# Mutating a minibinder against an Rrf2 family regulator

The starting design is a 64-residue minibinder whose two helices lie against an Rrf2 family transcriptional regulator from Buttiauxella. All structures and binding outcomes described here are computed by a prediction model, not measured.

Target sequence: MKISSKHDAATAILLALTDKPQTLTAISRVTCLSISYLEQLASDLRKAKLIVPHRGPGGGYTLSRPLSEITVADIFSAMDTGSQRKSSGLFAEIRRRVALVVLSDFSAGDKCNAEAQPCTK

Starting design: SMLARKRRLLKIIERQIRILRVAHAKVDPDDDDYEEAKHLMRILRRFERILRRAIRELEDDDND

Binder helix 1 runs along target L90, F91, I94 and V101, with binder R5 forming a salt bridge to target D105. Helix 2 reaches from the target's N-terminus, past D8, to F106, and sets binder L40, I43, L44 and F47 against largely hydrophobic surface. Each step mutates the running best, initially this design, and is compared with it. Mutations always name binder residues.

1. H39N lowers predicted affinity. In helix 2, histidine lies against target I3, S4 and S5. Asparagine adds a hydrogen bond to the I3 backbone but loses S5, which suggests that the ring's broader coverage is worth more than the new bond. The starting design stays.

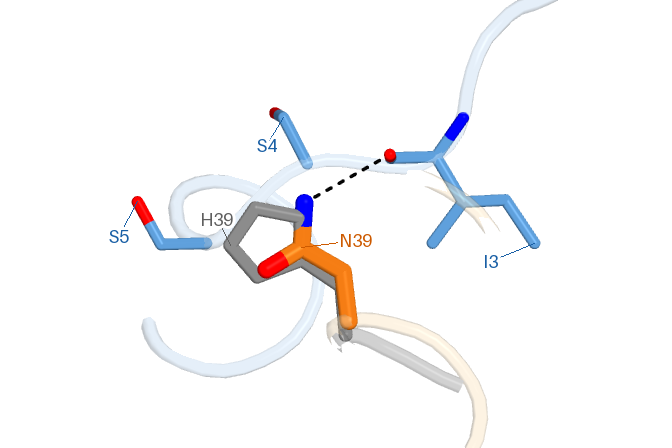
H39N beside target I3, S4 and S5, with the old side chain gray, the new one orange and target residues blue. The close-ups each come from a single predicted structure, whose polar contacts are dashed; some don't hold up in repeat predictions, and the text doesn't count them.

2. With D33I and L51A, predicted affinity is far lower, and the model cannot place the binder reliably. Binder D33 normally pairs with target K2 and touches F91, while binder L51, farther along helix 2, rests on target F106. One mutation removes a charge and the other shortens a hydrophobic side chain; either could be responsible. Both are dropped.

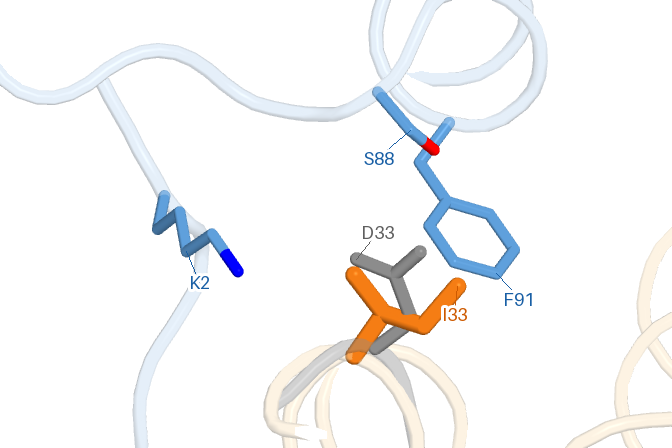
D33I laid onto the earlier design's pose, with target K2, S88 and F91.

3. R42S and I43K give much lower predicted affinity and an uncertain binding geometry, so neither is kept. Both original residues touch target D8, and I43 also meets H7 and F76. Burying a charged lysine near F76 could be costly, although the serine's effect is not separated here.

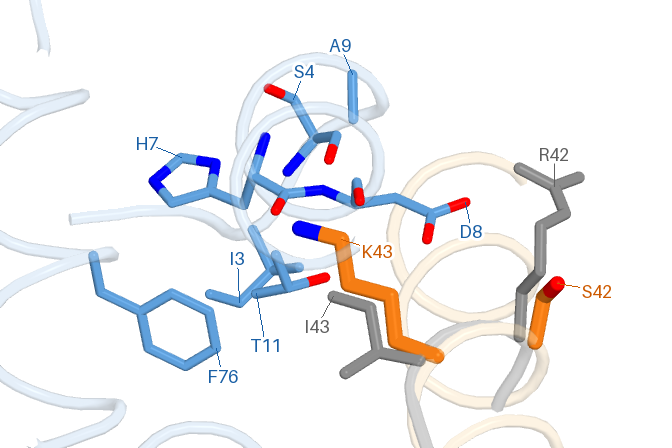
I43K and R42S laid onto the earlier design's pose, with target I3, S4, H7, D8, A9, T11 and F76.

4. Predicted affinity falls steeply with R5H and L58Y, leaving no dependable model of the complex. Histidine is shorter than arginine and mostly neutral, a poor substitute in the salt bridge to target D105. Tyrosine adds bulk where leucine meets target A108. Either might explain the loss, and the starting design stands.

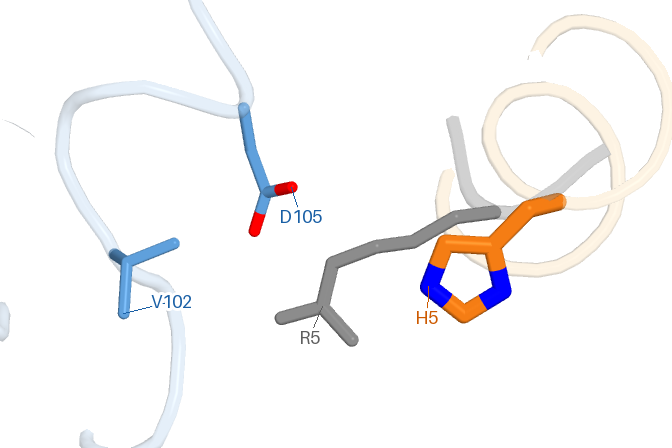
R5H laid onto the earlier design's pose, with target V102 and D105.

5. L51Q with D64E also makes predicted affinity far lower and is discarded. Glutamine puts a polar group where leucine meets target F106, whereas the binder's terminal D64 only grazes target K121. Position 51 seems the likelier cause, but the variant has no trustworthy placement to confirm it.

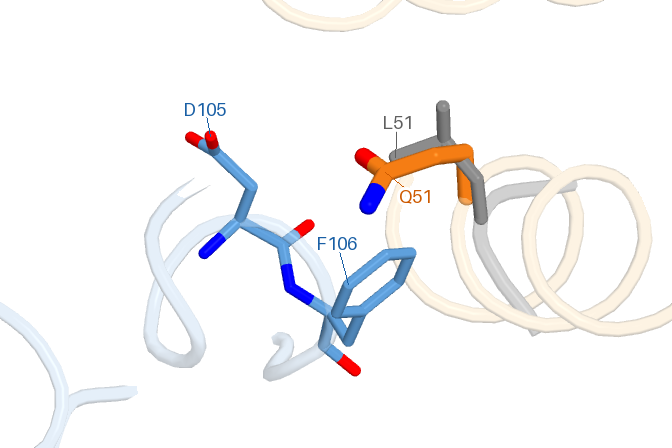
L51Q laid onto the earlier design's pose, with target D105 and F106.

6. Q16W and E36D raise predicted affinity and become the running best. In helix 1, glutamine touches target I94 and hydrogen-bonds to R97; tryptophan gives up that bond but spreads across I94, R97, V98 and V101, a surface suited to a large ring. In helix 2, the shorter aspartate keeps the hydrogen bond to the target I3 backbone and exchanges contacts with K2, S87 and F91 for salt bridges to R85 and R95. Binder L9 and I13 also come to touch target F106. Better burial and charge pairing are both plausible, and neither mutation can take sole credit.

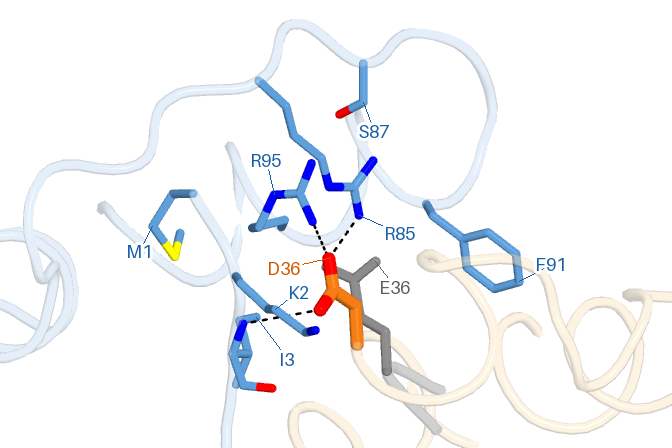
E36D among target M1, K2, I3, R85, S87, F91 and R95.

7. Predicted affinity is lower with R46F and L51N, and neither is carried forward. Phenylalanine touches target D8 and T11 but cannot reproduce arginine's salt bridge to D8, while asparagine still meets target F106. The missing charge pair is a reasonable suspect, though binder D32 also loses its salt bridge to target R85.

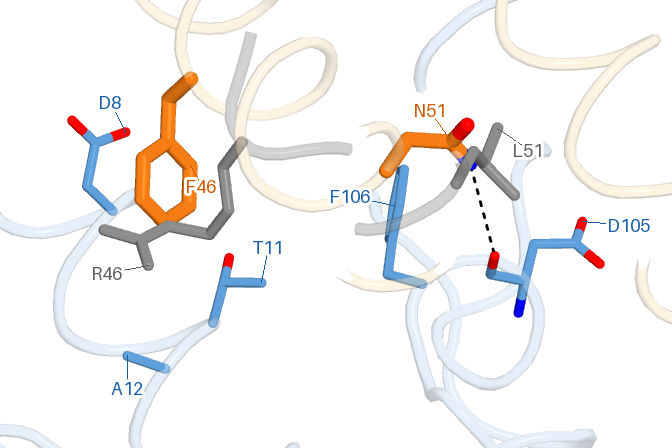
R46F and L51N with target D8, T11, A12, D105 and F106.

8. D33N alone lowers predicted affinity. In the running best, this aspartate pairs with target R85 and touches F91. Asparagine, similar in shape but neutral, keeps the F91 contact and loses the salt bridge. Negative charge therefore appears to matter here, and D33 stays.

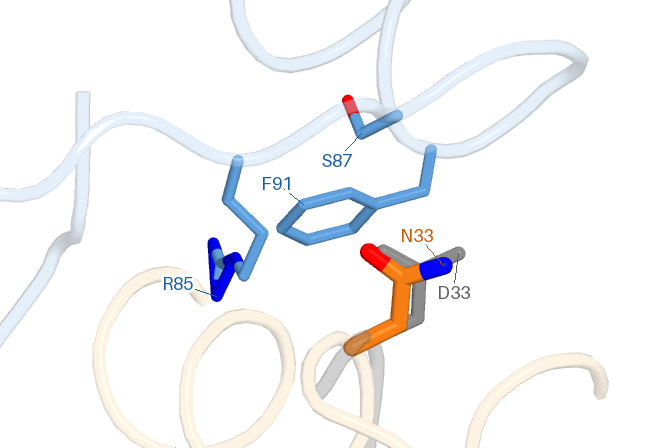
D33N with target R85, S87 and F91.

9. D36E and L44W bring a large drop in predicted affinity, and the binder's position becomes uncertain. Glutamate lengthens the acid that pairs with target R85 and R95, and tryptophan greatly enlarges the side chain against target V98. Since earlier designs sit on the target with E36, crowding at position 44 seems more likely. Both are rejected.

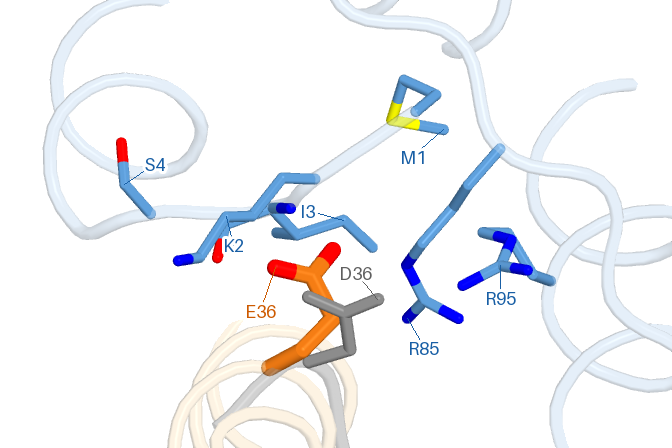
D36E laid onto the earlier design's pose, with target M1, K2, I3, S4, R85 and R95.

10. For H24V with I43V, predicted affinity is far lower, with no reliable arrangement of the complex. Binder H24, in helix 1, only brushes target F91, while I43 sits against target H7 and D8. Valine could leave a gap at 43, and it favors helices only weakly at either site. The running best is unchanged.

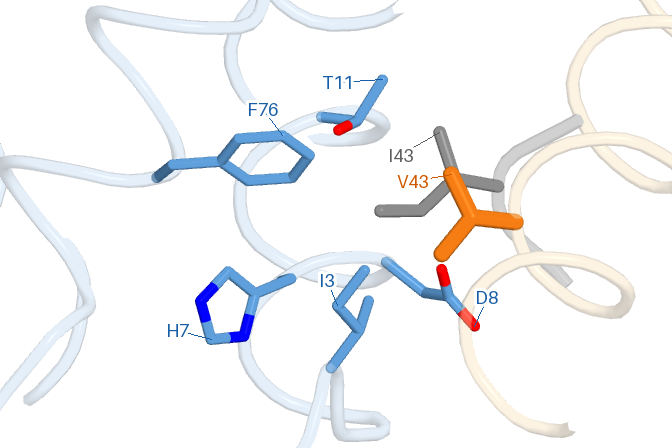
I43V with target I3, H7, D8, T11 and F76.

11. R42Q and L51N leave predicted affinity about the same and are not adopted. Glutamine still touches target D8, and asparagine still touches F106. Position 51 can thus accept a polar residue in this setting, so polarity alone is an incomplete explanation for step 5. The result also points toward R46F as the costly mutation in step 7.

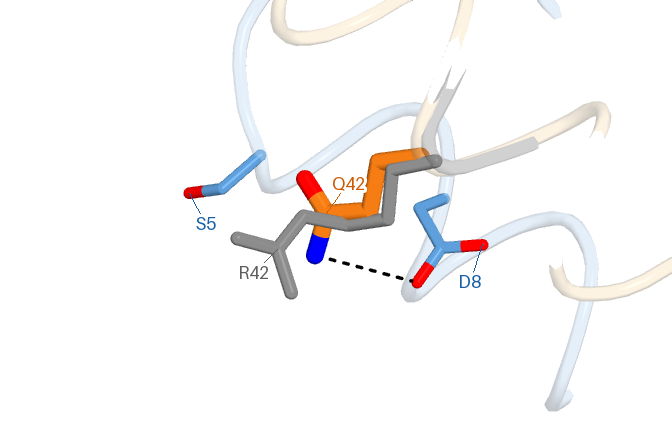
R42Q beside target S5 and D8.

12. With H24R, predicted affinity is higher, and the mutation joins the running best. Where histidine makes only glancing contact with target F91, arginine lies against it. Its long chain and flat, positively charged tip suit an aromatic ring, which may outweigh the lost hydrogen bond from binder K6 to the target D105 backbone.

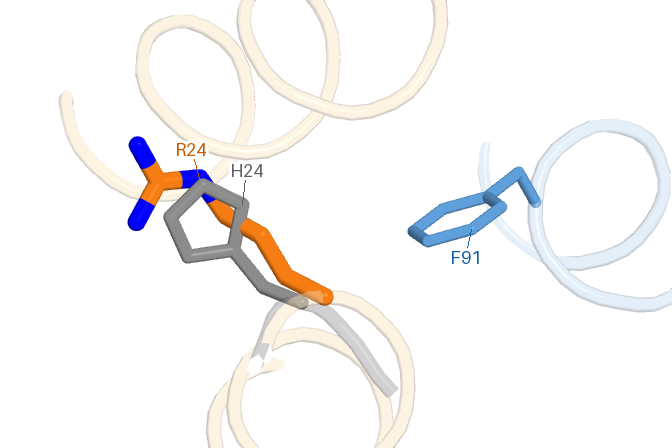
H24R beside target F91.

13. D33M and L40Y sharply lower predicted affinity, and the model finds no convincing placement. Methionine removes the charge that pairs with target R85, a loss already unfavorable in step 8. Tyrosine may also crowd the space that leucine fills between target I3, R95 and V98. Neither is kept.

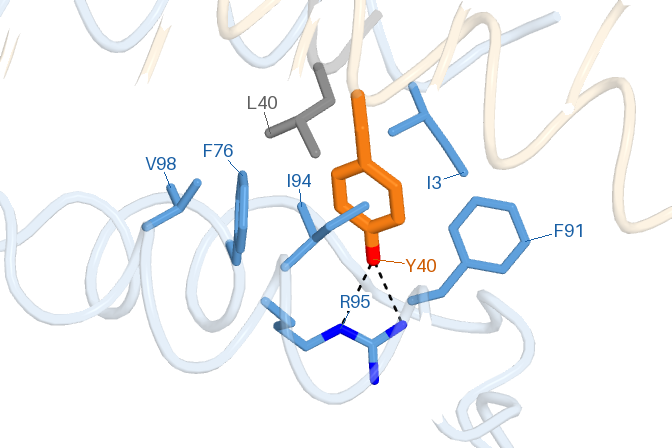
L40Y among target I3, F76, F91, I94, R95 and V98.

14. Much lower predicted affinity follows D33F with H39Y, again without a dependable binding geometry. The acid facing target R85 is lost, and a larger ring replaces the histidine that lies along target I3, S4 and S5 and hydrogen-bonds to the S5 backbone. Their separate costs are unknown, and both are dropped.

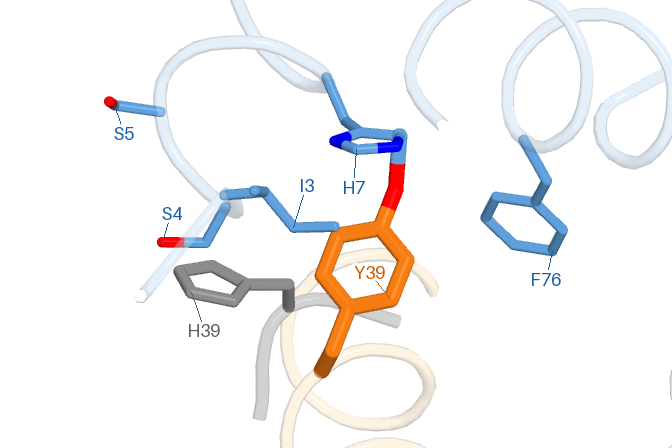
H39Y with target I3, S4, S5, H7 and F76.

15. K38Y and A54M give higher predicted affinity and enter the running best. In helix 2, neither lysine nor tyrosine at 38 makes lasting contact with the target. Alanine at 54 makes none either, but the longer, flexible methionine reaches target F106 and S107. Binder K6 also regains its hydrogen bond to the target D105 backbone. Extra hydrophobic cover on F106 is the likelier explanation, although Y38 could act indirectly.

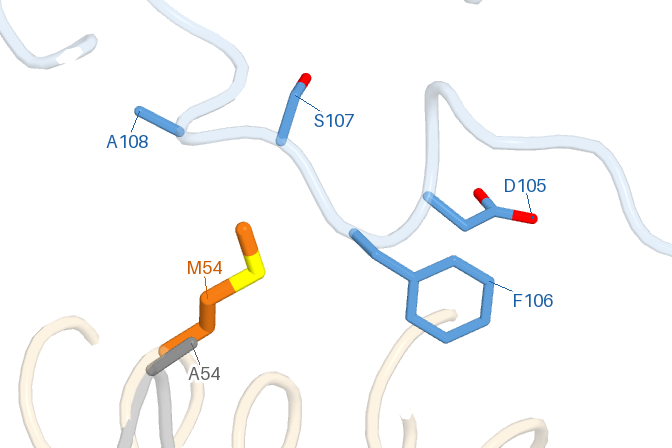
A54M with target D105, F106, S107 and A108.

16. I43F makes predicted affinity far lower and is rejected. Phenylalanine keeps the contacts with target H7 and D8 and adds V72, F76 and V98. However, binder D36 and H39 lose their hydrogen bonds to the target backbone at I3 and S5. The ring may wedge helix 2 away from the target's N-terminus, showing that added contacts need not mean a better fit.

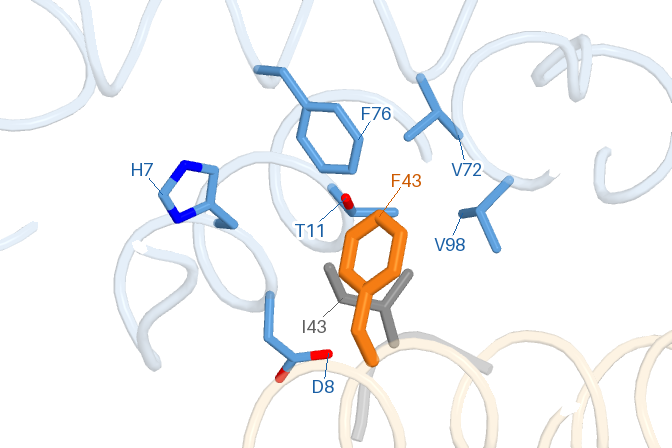
I43F among target H7, D8, T11, V72, F76 and V98.

17. R42A leaves predicted affinity essentially unchanged, so the running best stays. Alanine still touches target D8 but loses the salt bridge that arginine now makes, perhaps at little cost because binder R46 also pairs with D8. Together with step 11, this suggests that position 42 is permissive and that I43K drives the loss in step 3.

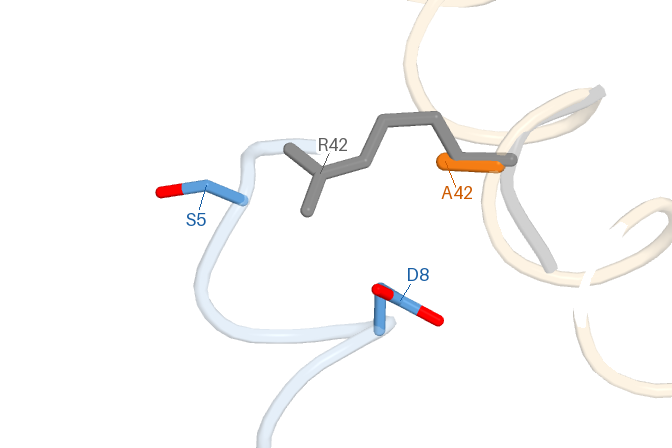
R42A beside target S5 and D8.

The best design overall comes from step 15 and carries Q16W, H24R, E36D, K38Y and A54M. Its predicted affinity is far higher than that of the starting design, and its interface is modelled with confidence.

Final design: SMLARKRRLLKIIERWIRILRVARAKVDPDDDDYEDAYHLMRILRRFERILRRMIRELEDDDND

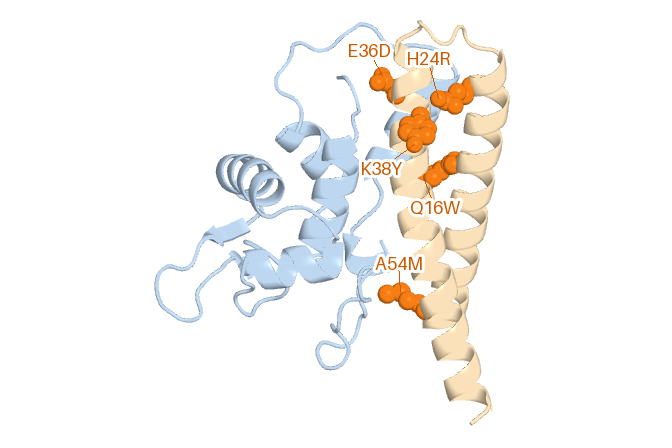
The final complex, with the target pale blue, the binder pale orange and side chains that differ from the start as orange spheres.

Against this target, the predictions favor a closely fitted hydrophobic core bordered by complementary charges. Binder W16 covers target I94 to V101, while L40, I43, L44 and F47 form the core along helix 2. Target F106 is surrounded by nonpolar binder residues, including L9, I13, F47, I50 and M54. Arginine is preferred to histidine at binder position 24, although its contact with target F91 is not among those listed for the final complex.

At the borders, the predictions favor acids at binder 33 and 36 facing target R85 and R95, histidine at 39 along the target's N-terminus, and arginines at 5 and 46 facing target D105 and D8. Position 42 tolerates glutamine or alanine, while 51 gives mixed results and is safest as leucine. The clearest changes to avoid are neutralizing D33, replacing H39 with asparagine and enlarging I43. Other replacements at 43, and large aromatics at 40 or 44, also look unfavorable, though that evidence comes only from paired mutations.